The target is the enamine deaminase RidA from Sphingobium sp. SCG-1, a member of a family that clears reactive metabolic intermediates.

Target sequence: MVVHGERLAAAGLTLPLSQAVEANGFVFVSGQLGFLEGRLVDGGIREQTQVAIDNIQAALCEHNLSLRDVVRVGIWLKSPHDFPVFNEVYAKHFGPRFPARATVVSDLMLEDAVVEIDAIAARPQ

The binder is a nanobody, numbered sequentially along its chain rather than by an antibody scheme.

Starting sequence: QVQLVESGGALVQPGGSLRLSCAASGFIFNIYLLRWYRQAPGKEREWVAGMYALSGYASYEDSVKGRFTISRDDARNTVYLQMNSLKPEDTAVYYCNVKGSNEYWGQGTQVTVSS

Structure prediction before any mutation:
């Protein structure tokens, strides 16, 4: 089992998680927030979605995979009002053959976060 | 093999501008992050600016925000740092960094801001 990840620096805590775990030809990417260099990026749903997707790509690159290998995503949105803008940004990176997806409204563990995205990728062959 | 070569460092007066370049030779696989760091004498290396390769989203350390701009030219395989309104505290060796399947560092280029 191959584990890749960067530790979160928020509040001086190391969270008990890996950024990604590979098992049996699948890579499971932990939920990503719009974090860059240990802090939440400025802006709302558009900016945070873009950076969360960038972080999924970064985790997949560590496993020599890309967004096109993603077969499943989970999405947590703070507000249903953000759904259209979320989808606009999301579609640029995951189309035209979209992975399976679940999207729900939920509070998030970080107060100013408006989106969290996880992913499962399948290694070809 | 793969080398990153910075250029553009110089001695400049406060308030001046410089453009740093970082040219990559060879192929770097699965690039996802482009960054600039700096190291002043007697201090630890610190992050200055970064850009995601996928989106082009850029972010900056607070003290340089609004003064420095990271950019890239894919045709020339080059990353830039435009530095405006330079201050003496910007004096440092500047390093480019590229992260993908591996992490690569340049040799650094000296920027000196003094009156």
């Amino acid at each position: 089992m191959v584990v890749h990840g960067e530790r979160l620096a928020a509040a001086g805590l190391t969270l008990p998680l890996s950024q990604a775990v590979e098992a049996n030809g699948f890579v499971f990417v932990s939920g990503q927030l719009g974090f860059l260099e240990g802090r939440l990026v400025d802006g709302g749903i558009r900016e945070q979605t873009q950076v969360a997707i960038d972080n999924i790509q970064a985790a997949l690159c560590e496993h020599n995979l890309s967004l096109r290998d993603v077969v499943r995503v989970g999405i947590w949105l703070k507000s249903p009002h953000d759904f259209p803008v979320f989808n606009e940004v999301y579609a640029k990176h995951f189309g035209p053959r979209f992975p399976a997806r679940a999207t729900v409204v939920s509070d998030l563990m970080l107060e100013d976060a408006v989106v969290e995205i996880d992913a499962i990728a399948a290694r070809p062959q | 093999q793969v080398q990153l070569v910075e250029s553009g460092g110089a001695l400049v007066q406060p308030g001046g501008s410089l453009r740093l370049s970082c040219a990559a030779s060879g192929f770097i696989f699965n690039i996802y992050l482009l960054r600039w760091y700096r190291q002043a004498p007697g201090k630890e290396r610190e992050w200055v600016a970064g850009m995601y390769a996928l989106s082009g989203y850029a972010s900056y350390e607070d003290s340089v925000k609004g003064r420095f701009t990271i950019s890239r030219d894919d045709a020339r395989n080059t990353v830039y740092l435009q530095m405006n309104s330079l201050k003496p505290e910007d004096t440092a060796v500047y390093y480019c960094n590229v992260k993908g399947s591996n992490e690569y560092w340049g040799q650094g280029t000296q920027v000196t801001v003094s009156s």

The site spans the target's helical stretch from Q50 to H63, nearby N64, L67 and H93, and a loop carrying L36, E37, R39 and V41. All structures and binding effects here come from computation, not experiment. Each trial makes substitutions in the working design, the best nanobody so far, and is compared with it.

Trial 1. Y32 in CDR1 rests against target A58, C61 and E62, hydrogen-bonding to E62. Is Y32G predicted to reduce binding?

Result: No, predicted binding holds. Glycine only grazes target A58 and C61, but the binder's Y52 and L54 gain contacts, which may compensate. The working design stays unchanged.

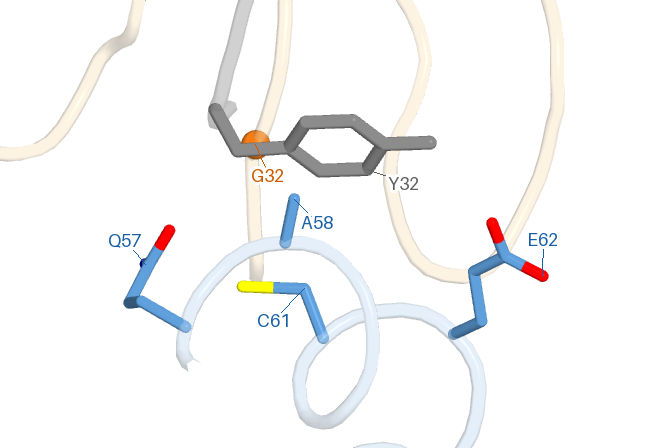
Y32G beside target Q57, A58, C61 and E62, with the old side chain gray, the new one orange and target residues blue. In every panel, a dashed line is a polar contact in that particular model; the text counts only contacts that most of the models share.

Trial 2. In CDR2, Y52 contacts target L36 and D54 and hydrogen-bonds to N55, while L54 meets target Q57 and H93. Does the Y52L/L54I variant show enhanced predicted affinity?

Result: No, the prediction is greatly diminished, with no reliable placement on the target. Losing the ring or branching nearer the backbone could each spoil the fit.

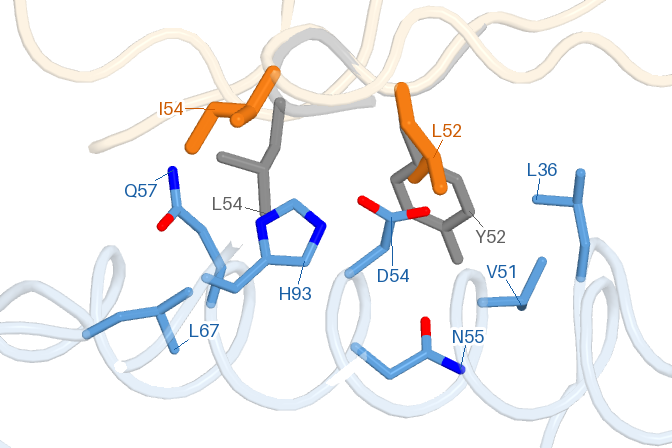
Y52L/L54I laid onto the earlier pose, near target L36, D54, N55, Q57 and H93.

Trial 3. R35 in CDR1 brushes target E37, and Y52 lies against target L36, D54 and N55. Suppose R35L/Y52E were present. Would the modelled binder be poorer?

Result: Yes, far poorer in the model, and its position is uncertain. The pair removes a positive charge near target E37 and adds a negative one near target D54, both plausibly unfavorable.

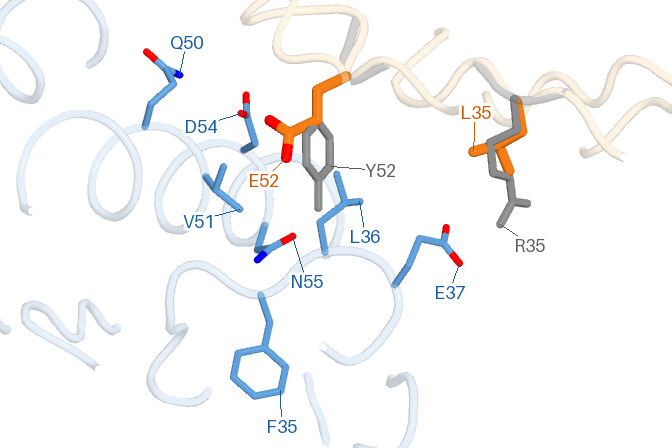
R35L/Y52E laid onto the earlier pose, near target L36, E37, D54 and N55.

Trial 4. Y32 meets target A58, C61 and E62, Y52 meets target L36, D54 and N55, and S59 in CDR2 touches target L36. Does Y32G/Y52F/S59N weaken or strengthen the predicted grip?

Result: It strengthens the predicted grip greatly and becomes the working design. F52 nestles among target L36, V51, D54 and N55, while N59 still touches target L36. Backbone hydrogen bonds appear from binder I31 to target Q57 and binder S101 to target C61. A ring without a hydroxyl may suit this partly greasy patch, but neither Y52F nor S59N is tested alone.

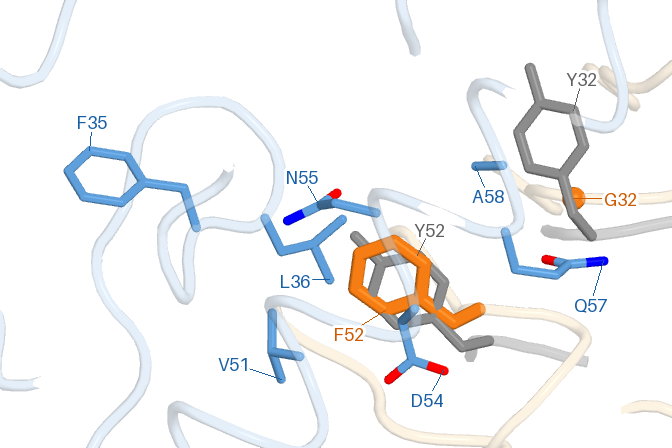
Y52F and Y32G near target L36, V51, D54, N55, Q57 and A58.

Trial 5. L34 in CDR1 has no steady target contact, while S101 in CDR3 hydrogen-bonds to target C61 and N64. Is L34M/S101F expected to reduce binding?

Result: No, it increases predicted binding, and both substitutions are kept. F101 retains the backbone bond to target C61 and lays its ring against H63 and N64. That added surface may explain the gain, though M34, still without steady contact, could act indirectly.

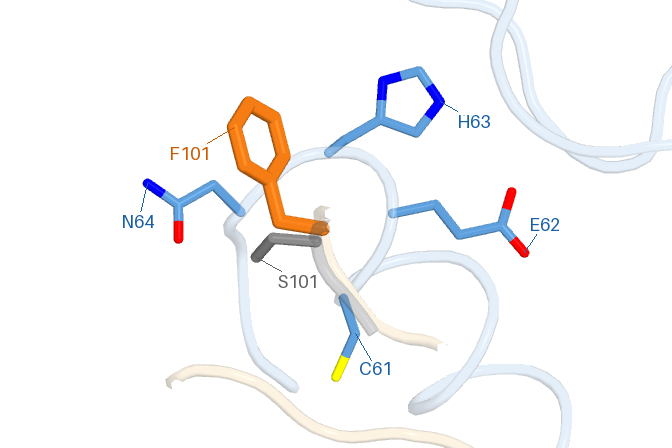
S101F beside target C61, E62, H63 and N64.

Trial 6. F52 sits among target L36, V51, D54 and N55. Does the F52L variant show enhanced computed affinity?

Result: No, computed affinity is sharply diminished. Leucine keeps target L36 and D54 but misses V51 and N55, and framework W47 loses target R39. Hydrophobicity alone seems insufficient without the ring's shape and reach.

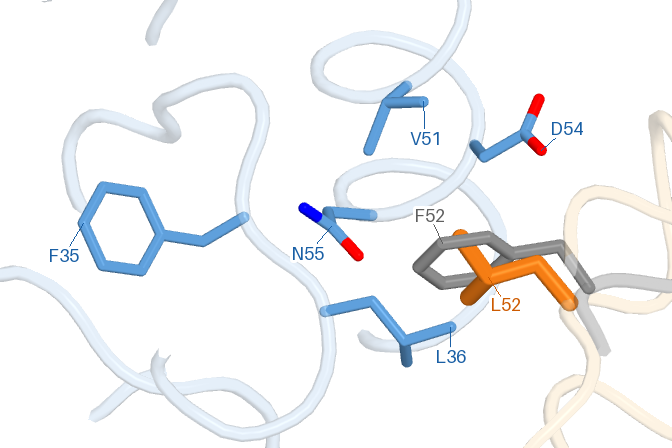
F52L near target L36, V51, D54 and N55.

Trial 7. L33 in CDR1 grazes target L36, and L54 contacts target I53, D54, Q57, L67 and H93. K99 in CDR3 forms salt bridges with target E6 and E62. With L33W/L54S/K99G, would the predicted binder be poorer?

Result: Yes, much poorer by prediction, with no dependable binding arrangement. Added bulk, lost hydrophobic contact and lost charge pairing are all possible causes.

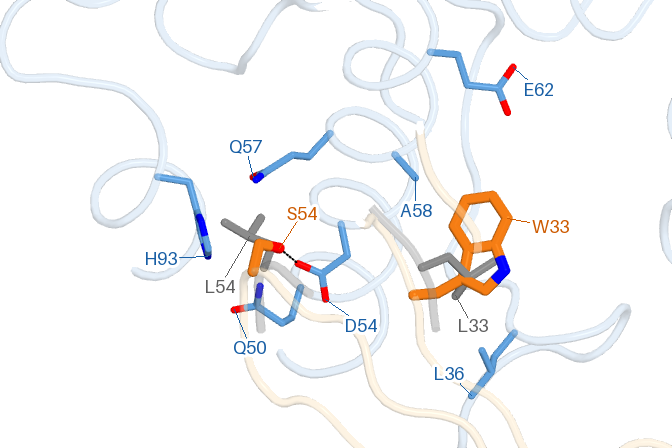
L33W and L54S near target L36, D54, Q57, E62 and H93.

Trial 8. S55 in CDR2 touches target Q50 and hydrogen-bonds to target D54 through backbone and side chain. Does S55D weaken or strengthen the modelled grip?

Result: It weakens the modelled grip severely, leaving the placement uncertain. Aspartate replaces a small hydrogen-bond donor with a charge that target D54 probably repels.

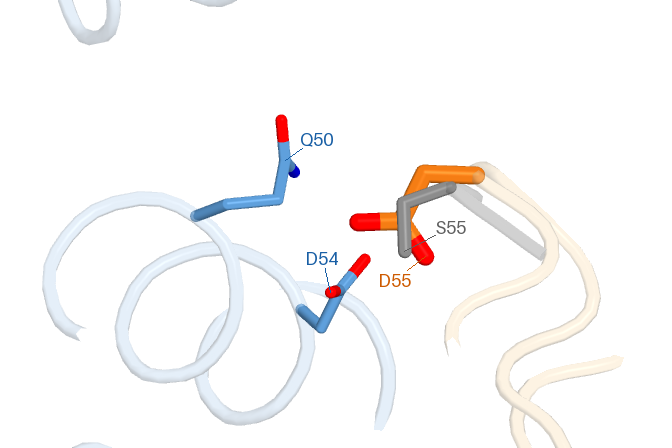
S55D laid onto the earlier pose, beside target Q50 and D54.

Trial 9. I31 in CDR1 brushes target Q57 and C61, L54 occupies the patch around target I53, L67 and H93, and E103 in CDR3 lies near the like-charged target E6. Does I31L/L54G/E103Y reduce predicted binding?

Result: Yes, predicted binding drops steeply, and no convincing complex emerges. Stripping away the leucine side chain may outweigh any relief of repulsion, though the effects cannot be separated.

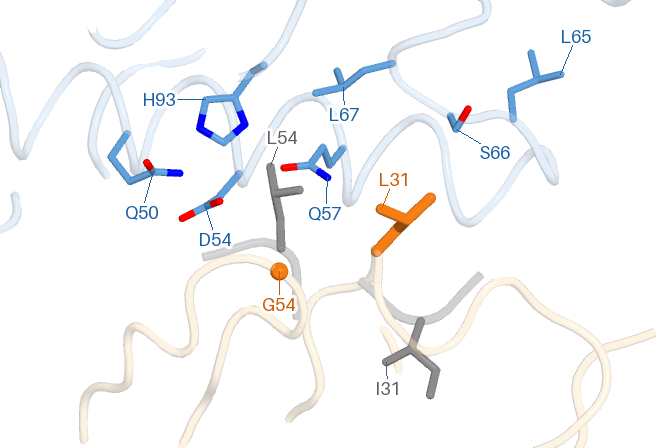
I31L and L54G near target D54, Q57, L67 and H93.

Trial 10. F52 contacts target L36, V51, D54 and N55, and the F101 ring covers target H63 and N64. Is enhanced affinity predicted for F52H/F101V?

Result: No, predicted affinity is much diminished. Histidine hydrogen-bonds to target N55 but loses V51, and valine loses target H63. The new polar bond apparently cannot repay the lost packing.

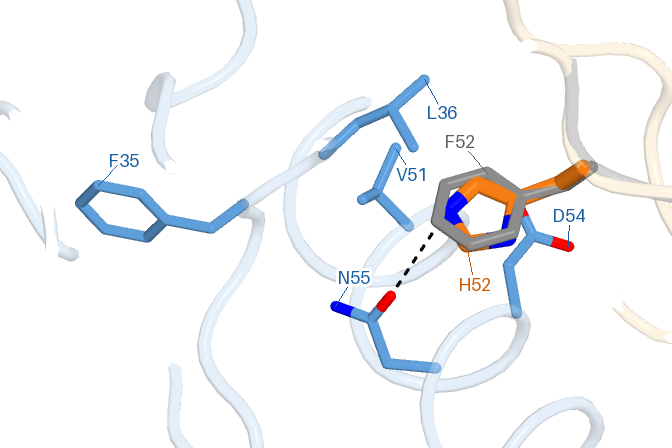
F52H near target L36, V51, D54 and N55.

Trial 11. N30 in CDR1 touches target C61 and hydrogen-bonds to N64, while F52 spans target L36, V51, D54 and N55. Suppose N30Q/F52L were present. Would the computed binder be poorer?

Result: Yes, it is computed to be far poorer. Glutamine loses the bond to target N64, and leucine reaches target V51 this time but still misses N55. F52L alone is already costly, so the share of N30Q is unclear.

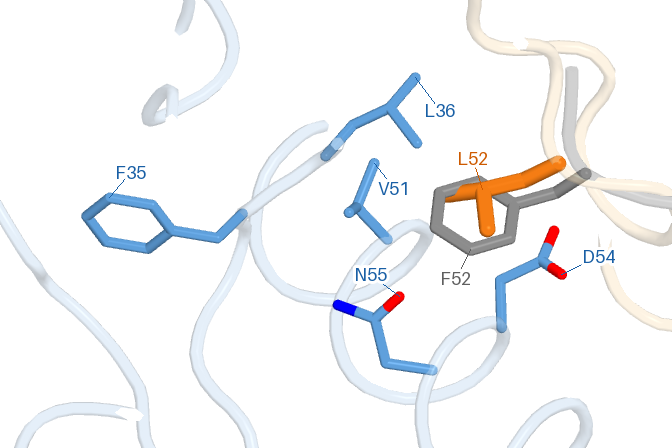
F52L among target L36, V51, D54 and N55.

Trial 12. N30 bonds to target N64, F52 fills the patch by target L36 and V51, and S55 bonds to target D54. Does N30Y/F52A/S55Q weaken or strengthen the expected grip?

Result: The expected grip weakens greatly, and the model cannot place the nanobody reliably. Alanine probably leaves a gap, while the larger residues may disrupt short hydrogen bonds.

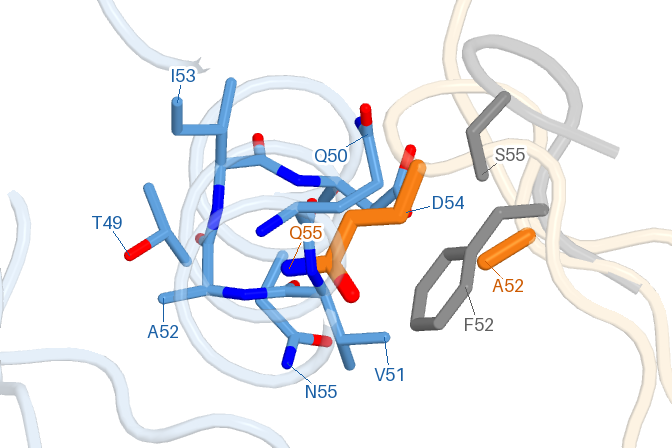
F52A and S55Q laid onto the earlier pose, near target Q50, V51, D54 and N55.

Trial 13. S55 lies against target Q50 and bonds to target D54. Is S55Y predicted to reduce binding?

Result: Yes, it reduces predicted binding heavily, with no trustworthy pose. Tyrosine also has a hydroxyl, but at the far end of a bulky ring, suggesting that size matters here as well as charge.

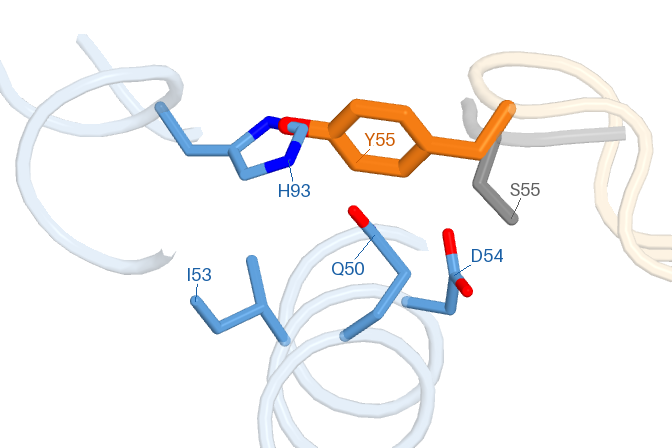
S55Y laid onto the earlier pose, near target Q50, I53, D54 and H93.

Trial 14. In CDR2, G50 grazes target L36 and Y57 covers target L36, V41 and V51, while F101 meets target H63 and N64. Does G50R/Y57M/F101I show enhanced modelled affinity?

Result: No, modelled affinity is greatly diminished and the arrangement is uncertain. Arginine may crowd target L36, and the other substitutions give up aromatic surfaces.

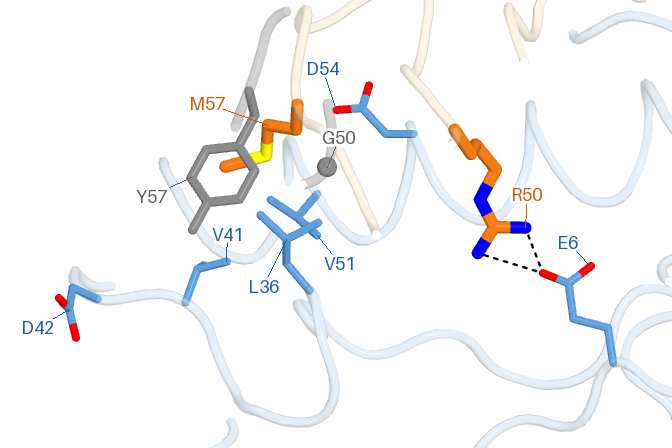
G50R and Y57M near target L36, V41, V51 and D54.

Trial 15. G32 lightly touches target Q57, A58 and C61, and F52 lies against target L36, V51, D54 and N55. Would G32A/F52D make a poorer predicted binder?

Result: Yes, a far poorer one is predicted, without a credible pose. Position 32 accommodates tyrosine in the starting design, so the likelier cause is aspartate facing hydrophobic residues and target D54.

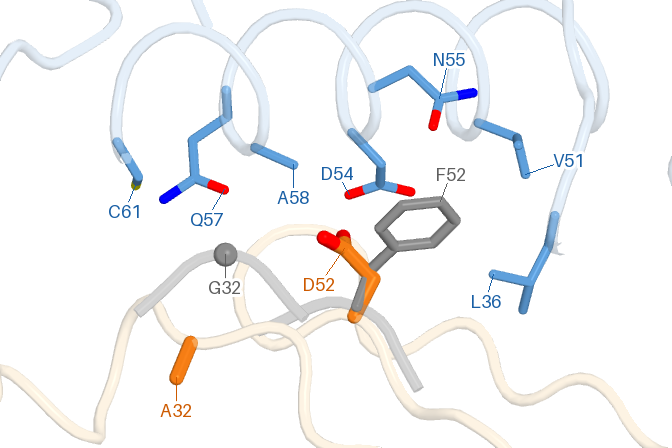
G32A/F52D laid onto the earlier pose, near target L36, V51, D54, A58 and C61.

Trial 16. R35 now forms a salt bridge with target E37, S55 meets target Q50 and D54, and F101 meets target H63 and N64. Does R35N/S55T/F101E weaken or strengthen the computed grip?

Result: It weakens the computed grip greatly. The salt bridge disappears, threonine keeps its bonds to target D54 but loses Q50, and glutamate loses target H63. Binder K99 also packs less against target E62. These losses may add up.

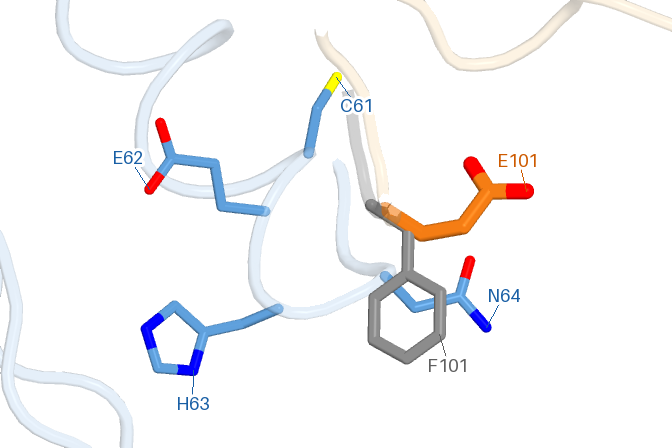
F101E beside target C61, E62, H63 and N64.

Trial 17. I31 brushes target Q57 and C61, A58 in CDR2 brushes target L36, and G100 in CDR3 skims target C61 and E62. Does I31L/A58E/G100Y reduce expected binding?

Result: Yes, expected binding falls sharply, and the nanobody finds no reliable position. Tyrosine might crowd the target helix or distort CDR3, but no substitution is isolated.

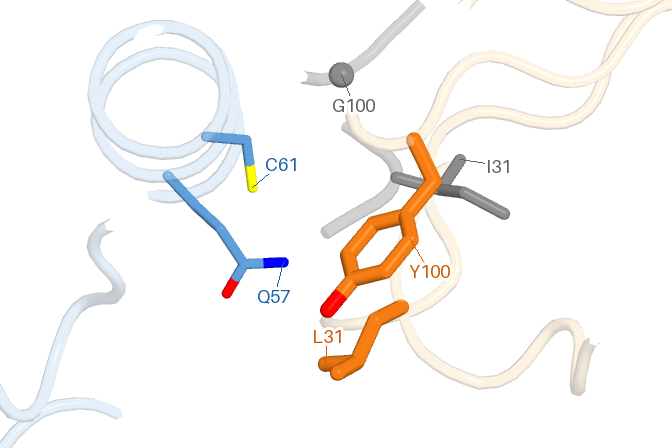
I31L and G100Y near target Q57 and C61.

Trial 18. F29 in CDR1 makes no steady target contact. Does the F29S variant show enhanced predicted affinity?

Result: Yes, predicted affinity is enhanced, and F29S joins the working design. Serine makes no steady contact either, so the contacts do not explain the gain. A change in loop shape is one possibility.

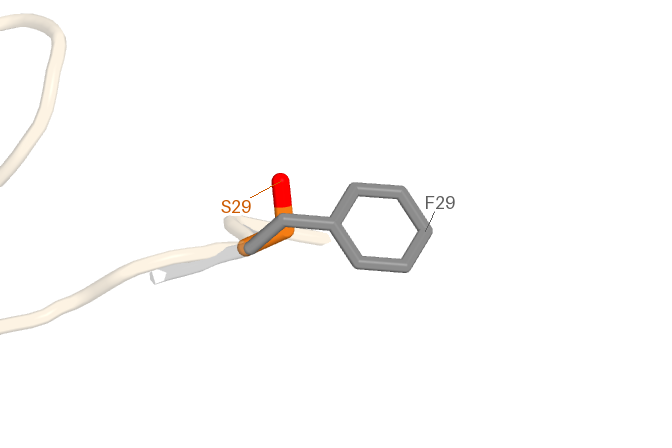
F29S, with no target residue close enough to be drawn.

The best design overall carries F29S/Y32G/L34M/Y52F/S59N/S101F. Its predicted binding is far better than that of the start, and its interface is modelled with confidence.

Final sequence: QVQLVESGGALVQPGGSLRLSCAASGFISNIGLMRWYRQAPGKEREWVAGMFALSGYANYEDSVKGRFTISRDDARNTVYLQMNSLKPEDTAVYYCNVKGFNEYWGQGTQVTVSS

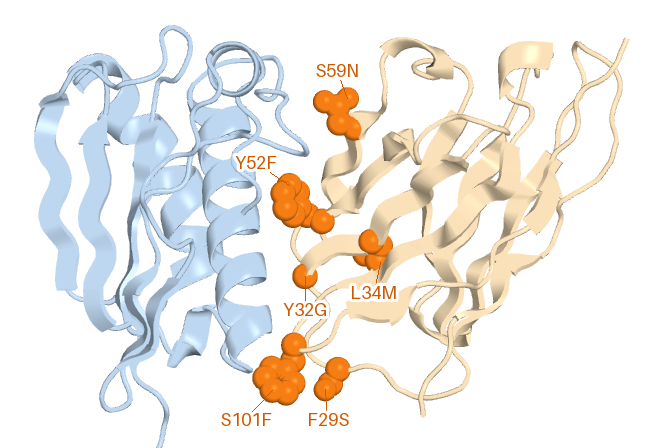
The final complex, with the target pale blue, the binder pale orange and side chains that differ from the start as orange spheres.

What does this target want from a binder? The predictions favor an interface centered on CDR2: phenylalanine at 52 against target L36, V51, D54 and N55, and a small hydrogen-bond donor, serine, at 55 beside target D54. Single substitutions support both choices, and another favors serine over phenylalanine at 29.

Evidence from combined substitutions is less direct. It favors leucine at 54 against target I53, L67 and H93, tyrosine at 57 over target L36 and V41, and phenylalanine at 101 against target H63 and N64. It also supports keeping binder N30 bonded to target N64, and binder R35 and K99 paired with target E37 and E62.

The predictions argue against acidic residues facing target D54, bulk at binder position 55, and trading the interface's aromatic rings or L54 for smaller side chains.